# Recognition of the nem Operon Repressor by a Designed Minibinder

The surface that the binder covers on the TetR/AcrR family transcriptional repressor of the nem operon is built from helices and their adjoining loops. It presents aromatic rings, small and medium-sized aliphatic side chains, and several charged groups. The binder has 65 residues and meets this surface mainly with its second and fourth helices.

Target sequence: MRASHAANVIEVDAFYAHFASKQELQEAAVAYGQAVSLGRVQRCDTKKGKRSYADQYLSPWHRDNPGDGCTMAALGQEVARSTPELKGVFEQGLEEYLSAMGGNWKEAIFQTAAMIGGVVLARAVQDPQFSDEILMSVRQKLS

Starting binder: NSNSSSSHSNAFILIIFRYLKEPLGIEFTESEEEEIRRIMRVEDADEAFDDAFEFVLRLKERLRR

A model of the two together, with the target as the first chain:
């Protein structure tokens, strides 16, 4: 039995070999989401590209599409309440992400926290004008 | 979490289904697509995740043959 003609190699073995438990499925989902986020940052390898990345991160599209966006913004609170194993997966992905952001390590931490916080707050408020204001305010500070 | 939006839970589940469909290239049957849509509408986060896990187990069985 094969999955498809163009099966992606990254996680095929993980799917068939694992997911015997809900915890393993959670770990795979976090690892996959982190890998996607890392790839997005890695493709922005110039200073102008990094600025464009932050603008796209703090966008109405990312606010309105949490399942297609950053797993750290969508899942960080749930991971915080979870097992040491899931936290470890999250932590490794976060470290790789911060390294790929480049520049000063403390600035990468601040920028990542600001982007995540901005999206989380913008998702949580009901007034769409206030939501847009949150995204714009954080984006302006990071520019 | 009890009365609030289920957006955290939905994001987890969307990530799972995206992982299955995109990097793994799994083609879902019509009944599987309907079940995914049903799971995406479940409001209780723990229930939705339980249903997604059961879906993954059923999918593994179908693909084993």
């Amino acid at each position: 039995m094969r999955a498809s003609h163009a099966a992606n190699v990254i996680e095929v073995d993980a799917f068939y070999a694992h997911f015997a438990s809900k915890q393993e499925l959670q770990e795979a989902a976090v690892a996959y989401g982190q890998a996607v986020s890392l790839g997005r940052v890695q493709r922005c390898d110039t200073k102008k590209g990094k600025r464009s990345y932050a603008d796209q991160y703090l966008s109405p599209w990312h606010r309105d599409n949490p399942g297609d966006g950053c797993t750290m913004a969508a899942l960080g609170q749930e991971v915080a309440r979870s097992t040491p194993e899931l936290k470890g997966v999250f932590e490794q992905g976060l470290e790789e992400y911060l390294s790929a952001m480049g520049g000063n390590w403390k600035e990468a931490i601040f920028q990542t926290a600001a982007m995540i916080g901005g999206v989380v707050l913008a998702r949580a408020v009901q007034d769409p004008q206030f939501s847009d204001e949150i995204l714009m305010s954080v984006r302006q500070k990071l520019s | 979490n009890s009365n609030s939006s289920s957006s955290h839970s939905n994001a987890f589940i969307l990530i799972i289904f995206r992982y299955l469909k995109e990097p793994l290239g799994i083609e879902f049957t019509e009944s599987e697509e309907e079940e995914i849509r049903r799971i995406m509408r479940v409001e209780d986060a723990d229930e939705a995740f339980d249903d997604a896990f059961e879906f993954v187990l059923r999918l593994k069985e179908r693909l084993r043959r």

All structures and binding outcomes here are computational predictions, not measurements. Each variant is compared with the parent sequence, the best design up to that point, and its mutations are carried forward only if it improves on that parent.

## 1. Tyr19Phe

The Tyr19Phe variant shows essentially unchanged predicted binding. On helix 2, binder Tyr19 lies against target Phe19 and Tyr32. Phenylalanine keeps both partners and adds target Ala28, while binder Ile26 loses contact with target Phe15. The hydroxyl seems dispensable, but the parent sequence stays as it is.

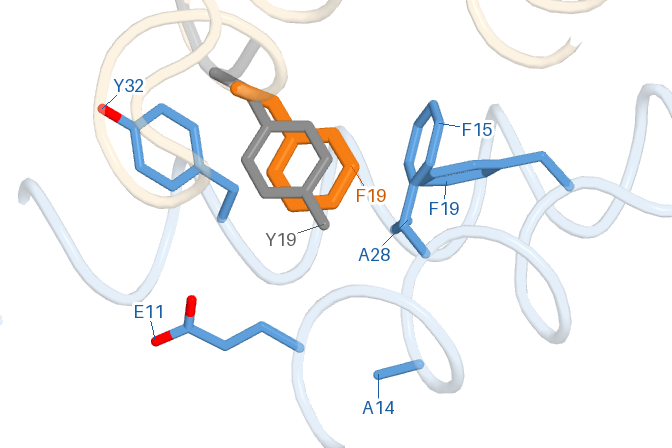
Tyr19Phe, with the old side chain in gray, the new one in orange and target residues, including Phe19, Ala28 and Tyr32, in blue. Dashes in these pictures mark polar contacts in a single prediction; some don't hold up in repeat predictions, and the text doesn't count them.

## 2. Arg65Thr

With Arg65Thr, the binder is predicted to bind about as strongly as the parent sequence. Neither side chain makes a lasting contact from this terminal position, which probably explains the indifference. A new contact between binder Leu63 and target Tyr16 brings no evident benefit.

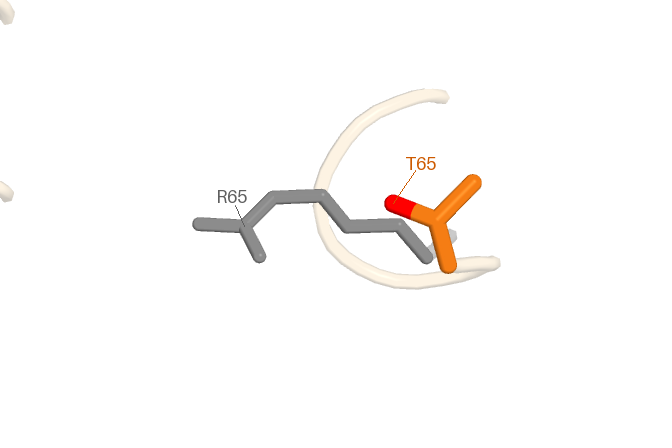
Arg65Thr, with no target residue near enough to be drawn.

## 3. Asp50Thr/Phe53Leu

Asp50Thr/Phe53Leu appears to impair binding in the model. On helix 4, binder Asp50 forms a salt bridge with target Lys22, and binder Phe53 covers target Ser21, Lys22 and Leu25. Threonine makes no persistent contact, and leucine reaches only Ser21. Binder Asp46 takes over the salt bridge, but binder Ala11, Ile26 and Val56 lose contacts. Thinner packing is a plausible cause, although the two mutations cannot be separated.

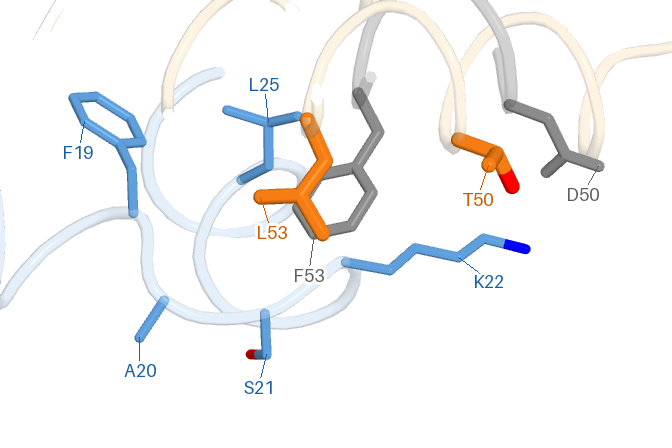
Asp50Thr/Phe53Leu beside target Ser21, Lys22 and Leu25.

## 4. Leu14Val

For Leu14Val, computed affinity shows no real departure from the parent sequence. Both side chains rest on target Gly67 from helix 2, so the shorter one apparently suffices against this loop. Binder His8 gains contact with target Glu78, and binder Phe12 with target Val30, without changing the outcome.

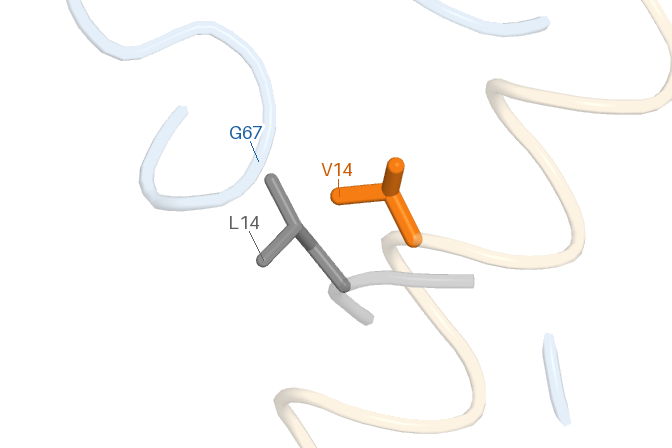
Leu14Val beside target Gly67.

## 5. Ile15Leu/Tyr19Phe

With Ile15Leu/Tyr19Phe on the binder, predicted affinity increases. On helix 2, binder residue 15 keeps target Ala29 and exchanges target Leu75 for Gly33. Binder Phe19 again adds target Ala28, while binder Phe12 and Phe49 give up some packing.

Tyr19Phe alone is neutral, so the gain points to Ile15Leu, by itself or in cooperation with it. Leucine branches farther from the backbone than isoleucine, which generally suits a helix and may fit better over these small target residues. This variant becomes the parent sequence.

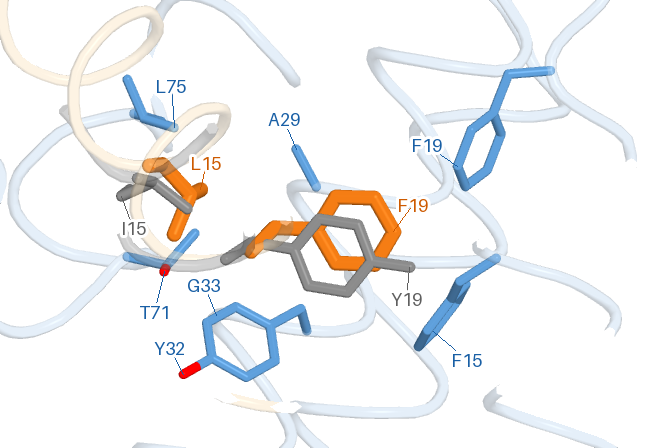
Ile15Leu/Tyr19Phe among target Phe19, Ala29, Tyr32, Gly33 and Leu75.

## 6. His8Leu/Arg18Phe

Engineered into the parent sequence, His8Leu/Arg18Phe greatly loosens predicted binding. In the parent, binder loop residue His8 hydrogen-bonds to target Glu78. Binder Arg18, on helix 2, forms a salt bridge with target Asp68 despite the like charge of nearby target Arg40. Hydrophobic replacements can supply neither polar interaction, which may explain the decline. The variant cannot be placed reliably on the target, so its own contacts are unknown.

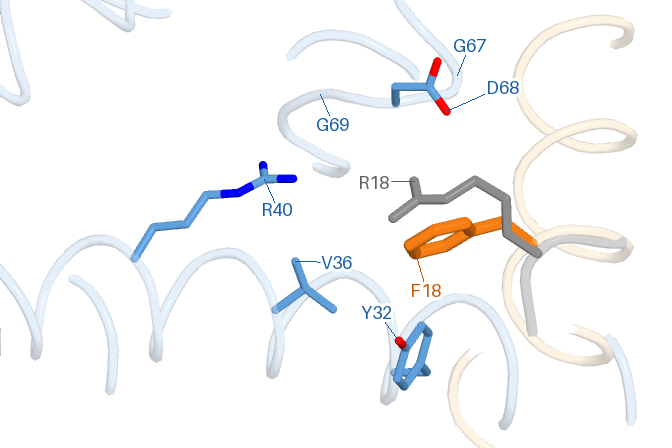
Arg18Phe with target Tyr32, Arg40, Gly67 and Asp68.

## 7. Phe12His

The Phe12His variant shows reduced predicted binding. Binder Phe12, on helix 2, leans on target Leu75. Histidine keeps that contact, adds target Gln26 and hydrogen-bonds to target Glu78, so the contacts alone do not explain the loss. Partly burying a polar ring may cost more than the hydrogen bond returns.

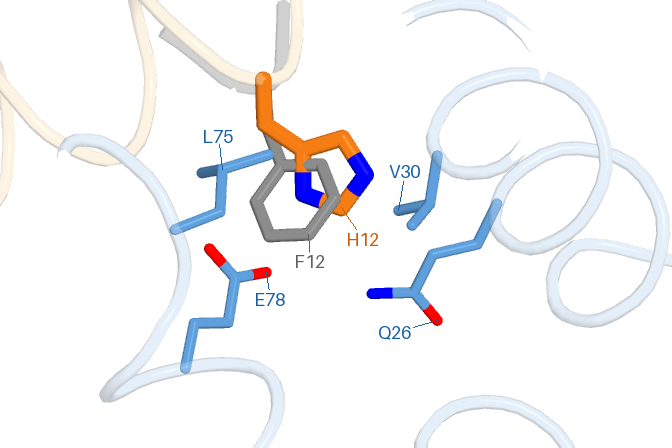
Phe12His among target Gln26, Val30, Leu75 and Glu78.

## 8. Pro23Gly

With Pro23Gly, the binder is expected to bind more strongly than the parent sequence. Binder Pro23, in helix 2, sits against target Tyr32, which glycine only grazes, and binder Leu15 loses contact with target Gly33. Added packing therefore cannot account for the gain. Removing the rigid proline ring may let the helix settle more comfortably. Gly23 is carried forward.

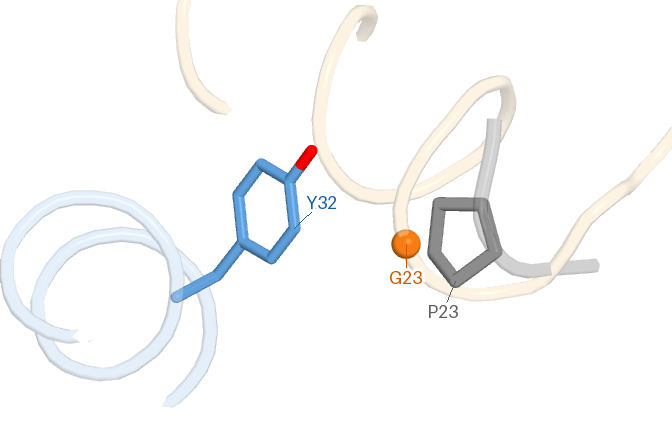
Pro23Gly beside target Tyr32.

## 9. Glu22Asp/Phe53Asp

Glu22Asp/Phe53Asp appears to impair modelled binding severely. Binder residue 22, on helix 2, only brushes target Tyr32 in either form. Binder Phe53 spans target Ala20, Ser21 and Lys22, whereas aspartate scarcely reaches Ala20. The binder shifts, gaining some helix 2 contacts but losing its Asp50 salt bridge and packing by its Val56 and Leu59. Exchanging a broad ring for a small charged group is the likelier cause, though it is not tested alone.

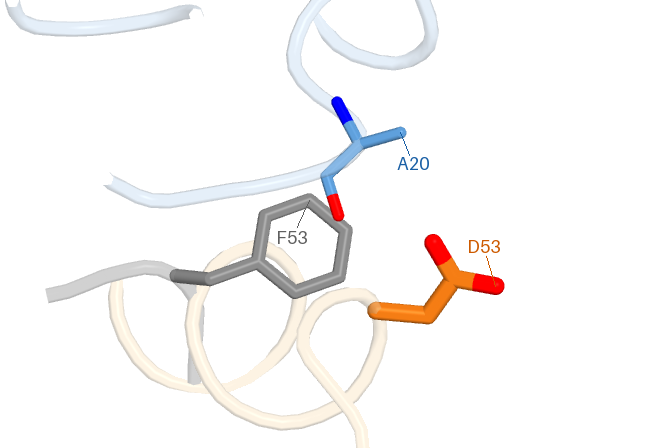
Phe53Asp near target Ala20, with the old binder superimposed on the new pose.

## 10. Leu14Tyr/Leu63Val

For Leu14Tyr/Leu63Val, predicted affinity stays level with the parent sequence. Binder Tyr14 keeps target Gly67 and adds packing and a hydrogen bond with target Asp68. On helix 4, shortening binder Leu63 removes its contact with target Phe15, leaving only glancing approaches to target Val12 and Tyr16. A gain and a loss may cancel, or both mutations may be neutral.

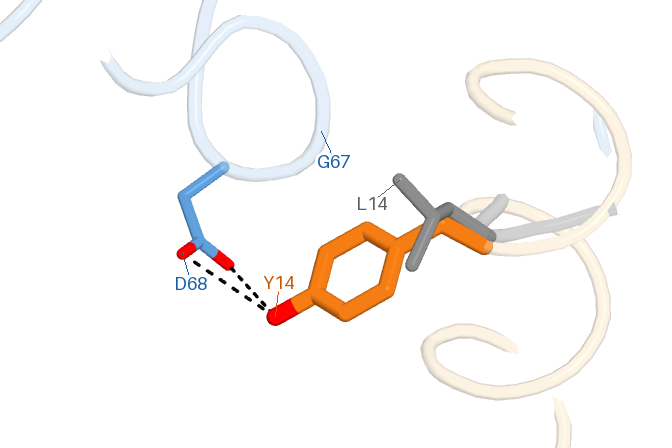
Leu14Tyr beside target Gly67 and Asp68.

## 11. Phe53Tyr

With Phe53Tyr on the binder, computed affinity roughly matches the parent sequence. The ring stays against target Ser21 and Lys22, although it no longer rests on target Ala20. This site apparently accepts a hydroxyl when the aromatic face is preserved.

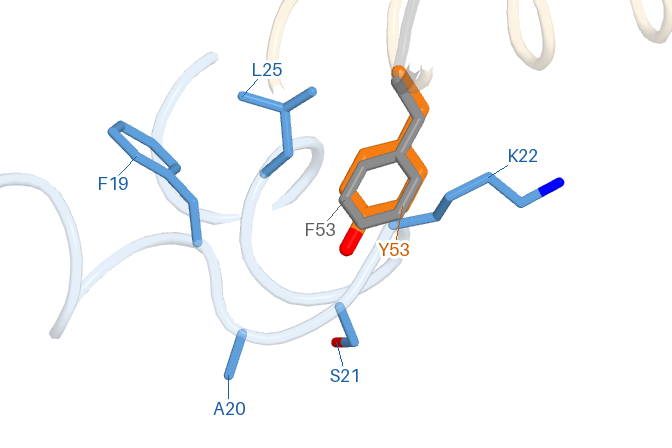
Phe53Tyr beside target Ala20, Ser21 and Lys22.

## 12. Arg18Tyr

Introduced into the parent sequence, the Arg18Tyr mutation loosens predicted binding. Tyrosine gives up the salt bridge and packing with target Asp68 and lies against target Tyr32, which also gains a hydrogen bond to the backbone of binder Gly23. Pairing with the acidic loop seems worth more than these additions and any relief of repulsion from target Arg40.

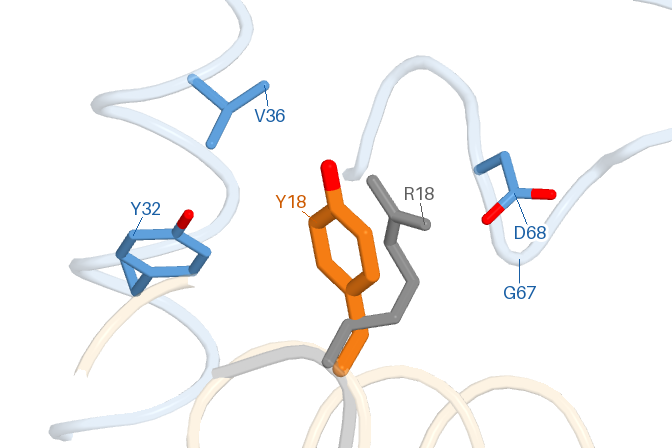
Arg18Tyr among target Tyr32, Val36, Gly67 and Asp68.

## 13. Lys60Met

The Lys60Met variant shows about the same predicted binding. From helix 4, both side chains lie against target Phe15 and Tyr16. A hydrogen bond to the backbone of target Phe19 gives way to one between the binder backbone and target Tyr16, and binder Phe53, Leu59 and Leu63 lose some packing. A long aliphatic chain may matter more here than the charge.

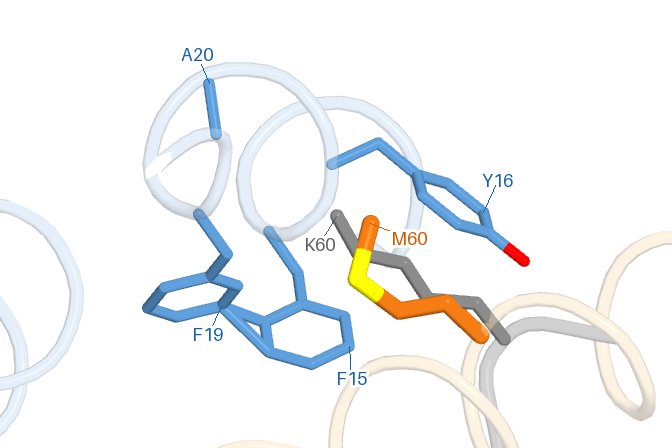
Lys60Met beside target Phe15, Tyr16 and Phe19.

## 14. Ile26Thr/Phe53Tyr

With Ile26Thr/Phe53Tyr, the binder is predicted to bind more weakly than the parent sequence. Binder loop residue Ile26 just reaches target Phe15, while threonine has no stable partner. Binder Tyr53 hydrogen-bonds to the backbone of target Ala20. Elsewhere, binder Arg18 loses its salt bridge and binder Val56 leaves target Phe15.

Because Phe53Tyr alone is neutral, Ile26Thr is implicated, at least in this combination. Its effect may be indirect, through the way the loop supports the helices.

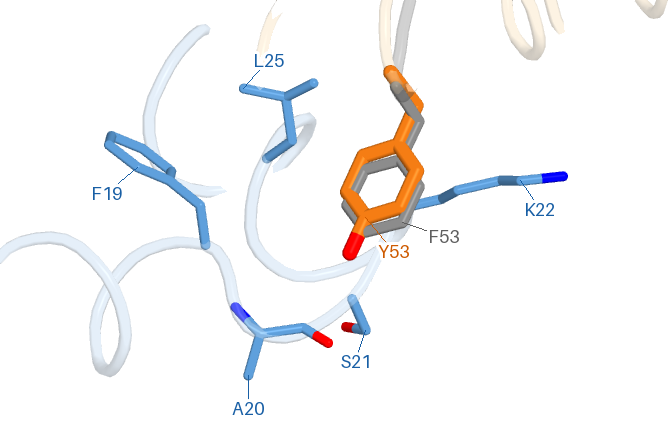
The Phe53Tyr mutation of this pair, near target Ala20, Ser21 and Lys22.

## 15. Leu15Met/Leu63Met

Leu15Met/Leu63Met appears to weaken computed binding. Binder residue 63 touches target Phe15 in either form. Binder residue 15, however, leaves target Ala29 for Gly67, Thr71 and Leu75. Binder Arg18 trades its salt bridge for hydrogen bonds to the backbone of target Asp68 and Gly69. The rearrangement around helix 2 may be responsible, but neither mutation is isolated.

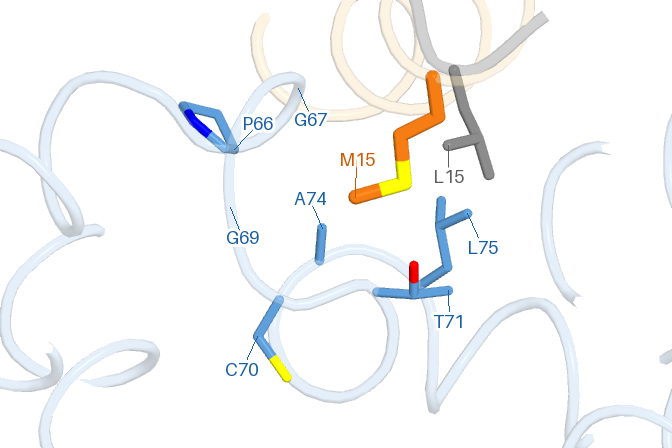
Leu15Met near target Gly67, Thr71, Ala74 and Leu75.

## 16. Phe12Met/Leu14Tyr

For Phe12Met/Leu14Tyr, predicted affinity improves on the parent sequence. Binder Met12 retains the ring's contacts with target Val30 and Leu75 and adds target Gln26 and Glu78, perhaps because a flexible nonpolar chain follows this surface better. Binder Tyr14 again packs against target Asp68 and hydrogen-bonds to it. Neither mutation is tested alone, so the credit belongs to the pair, and both enter the parent sequence.

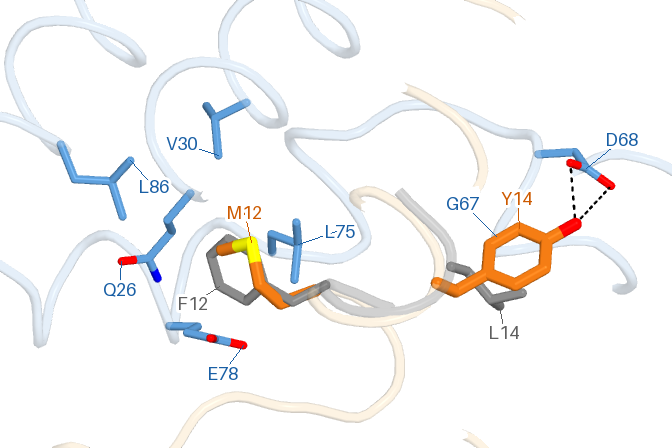
Phe12Met/Leu14Tyr with target Gln26, Val30, Asp68, Leu75 and Glu78.

## 17. Gly23Leu

With Gly23Leu on the binder, modelled affinity falls sharply. Glycine lightly touches target Tyr32, and leucine finds no steady partner. Binder Leu15 moves from target Val30 to Tyr32, and binder His8 gains a hydrogen bond to the backbone of target Ala74. These changes hardly explain so large a loss. Since glycine also outperforms proline, the position may need minimal bulk or unusual backbone freedom.

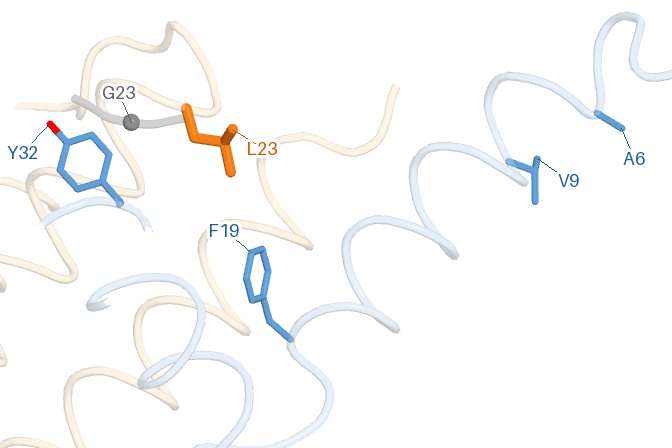
Gly23Leu with target Ala6, Val9, Phe19 and Tyr32.

## 18. His8Ser/Ile16Phe

Built into the parent sequence, His8Ser/Ile16Phe loosens predicted binding. Serine loses the hydrogen bond that binder His8 now makes with target Gln26. On helix 2, binder Phe16 keeps target Leu25 and adds target Phe19, but neighboring contacts are redistributed, and binder Arg18 no longer packs against target Asp68. The missing hydrogen bond, crowding by the larger ring, or both could be responsible.

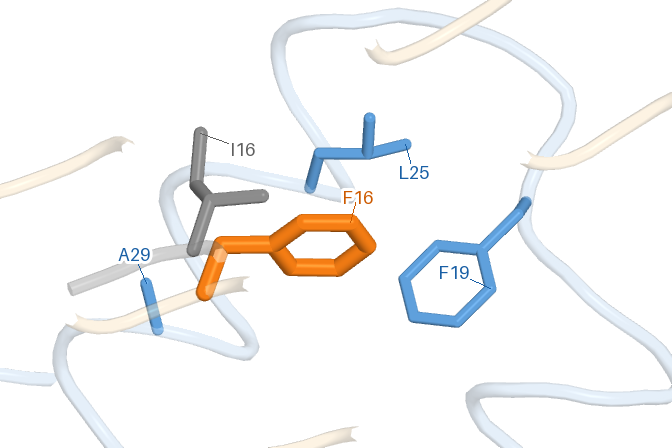
Ile16Phe beside target Phe19, Leu25 and Ala29.

## 19. Phe53Tyr

The Phe53Tyr variant of the current parent sequence shows unchanged predicted binding. Tyrosine keeps the packing against target Ser21 and Lys22 and hydrogen-bonds to the backbone of target Phe19 and Ala20. These bonds may merely replace ones made with water, and the mutation is not retained.

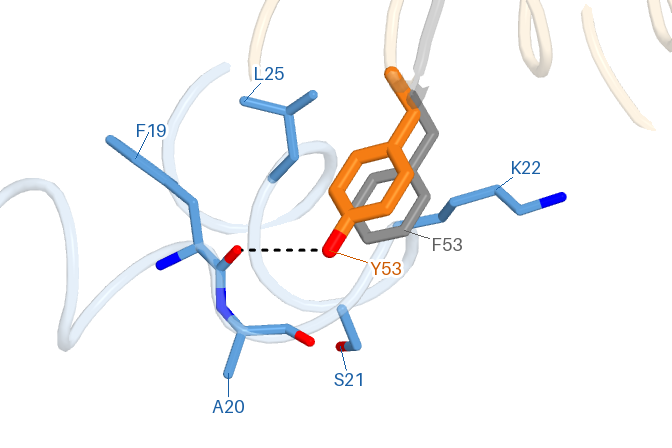
Phe53Tyr with target Phe19, Ala20, Ser21 and Lys22.

## The resulting design

The best design carries Phe12Met/Leu14Tyr/Ile15Leu/Tyr19Phe/Pro23Gly, all in helix 2. It is predicted to bind far better than the starting binder, and its interface is modelled with confidence.

Final binder: NSNSSSSHSNAMIYLIFRFLKEGLGIEFTESEEEEIRRIMRVEDADEAFDDAFEFVLRLKERLRR

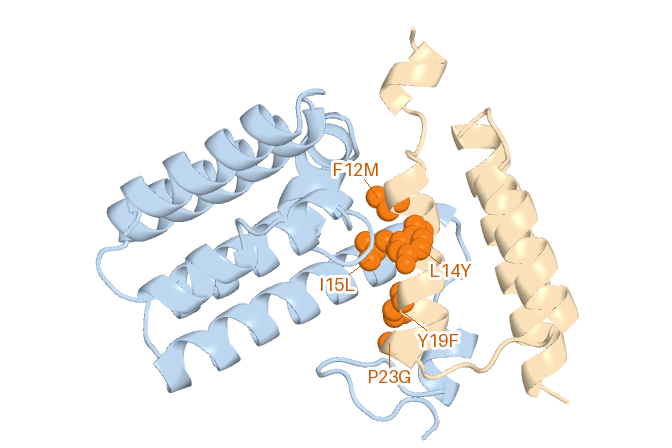
The whole final complex, with the target in pale blue, the binder in pale orange and side chains that differ from the start as orange spheres.

## What the target wants from a binder

On binder helix 2, the predictions favor a nonpolar face: Met12 against target Val30 and Leu75, Leu15 over target Ala29 and Val30, Ile16 on target Leu25, and an aromatic residue 19 against target Phe19 and Tyr32. Beside this face, binder Tyr14 and Arg18 engage the target loop at Gly67 and Asp68. Arginine is the preferred residue 18 among those tried, although in the final model it contributes packing and a hydrogen bond to the target backbone rather than a salt bridge. Glycine is favored at binder position 23.

On helix 4, the predictions favor keeping phenylalanine or tyrosine at position 53 over target Ser21 and Lys22, with binder Asp50 pairing with that lysine. Binder Val56, Leu59, Lys60 and Leu63 gather aliphatic surface around target Phe15.

The binder changes to avoid are histidine at 12, an aromatic ring at 18, and proline or leucine at 23. Paired mutations also caution, less firmly, against nonaromatic residues at 53, threonine at 26 or 50, methionine at 15, phenylalanine at 16 and the loss of His8. Extra hydrogen bonds alone do not reliably improve predicted binding, which seems to depend more on the fit of helix 2.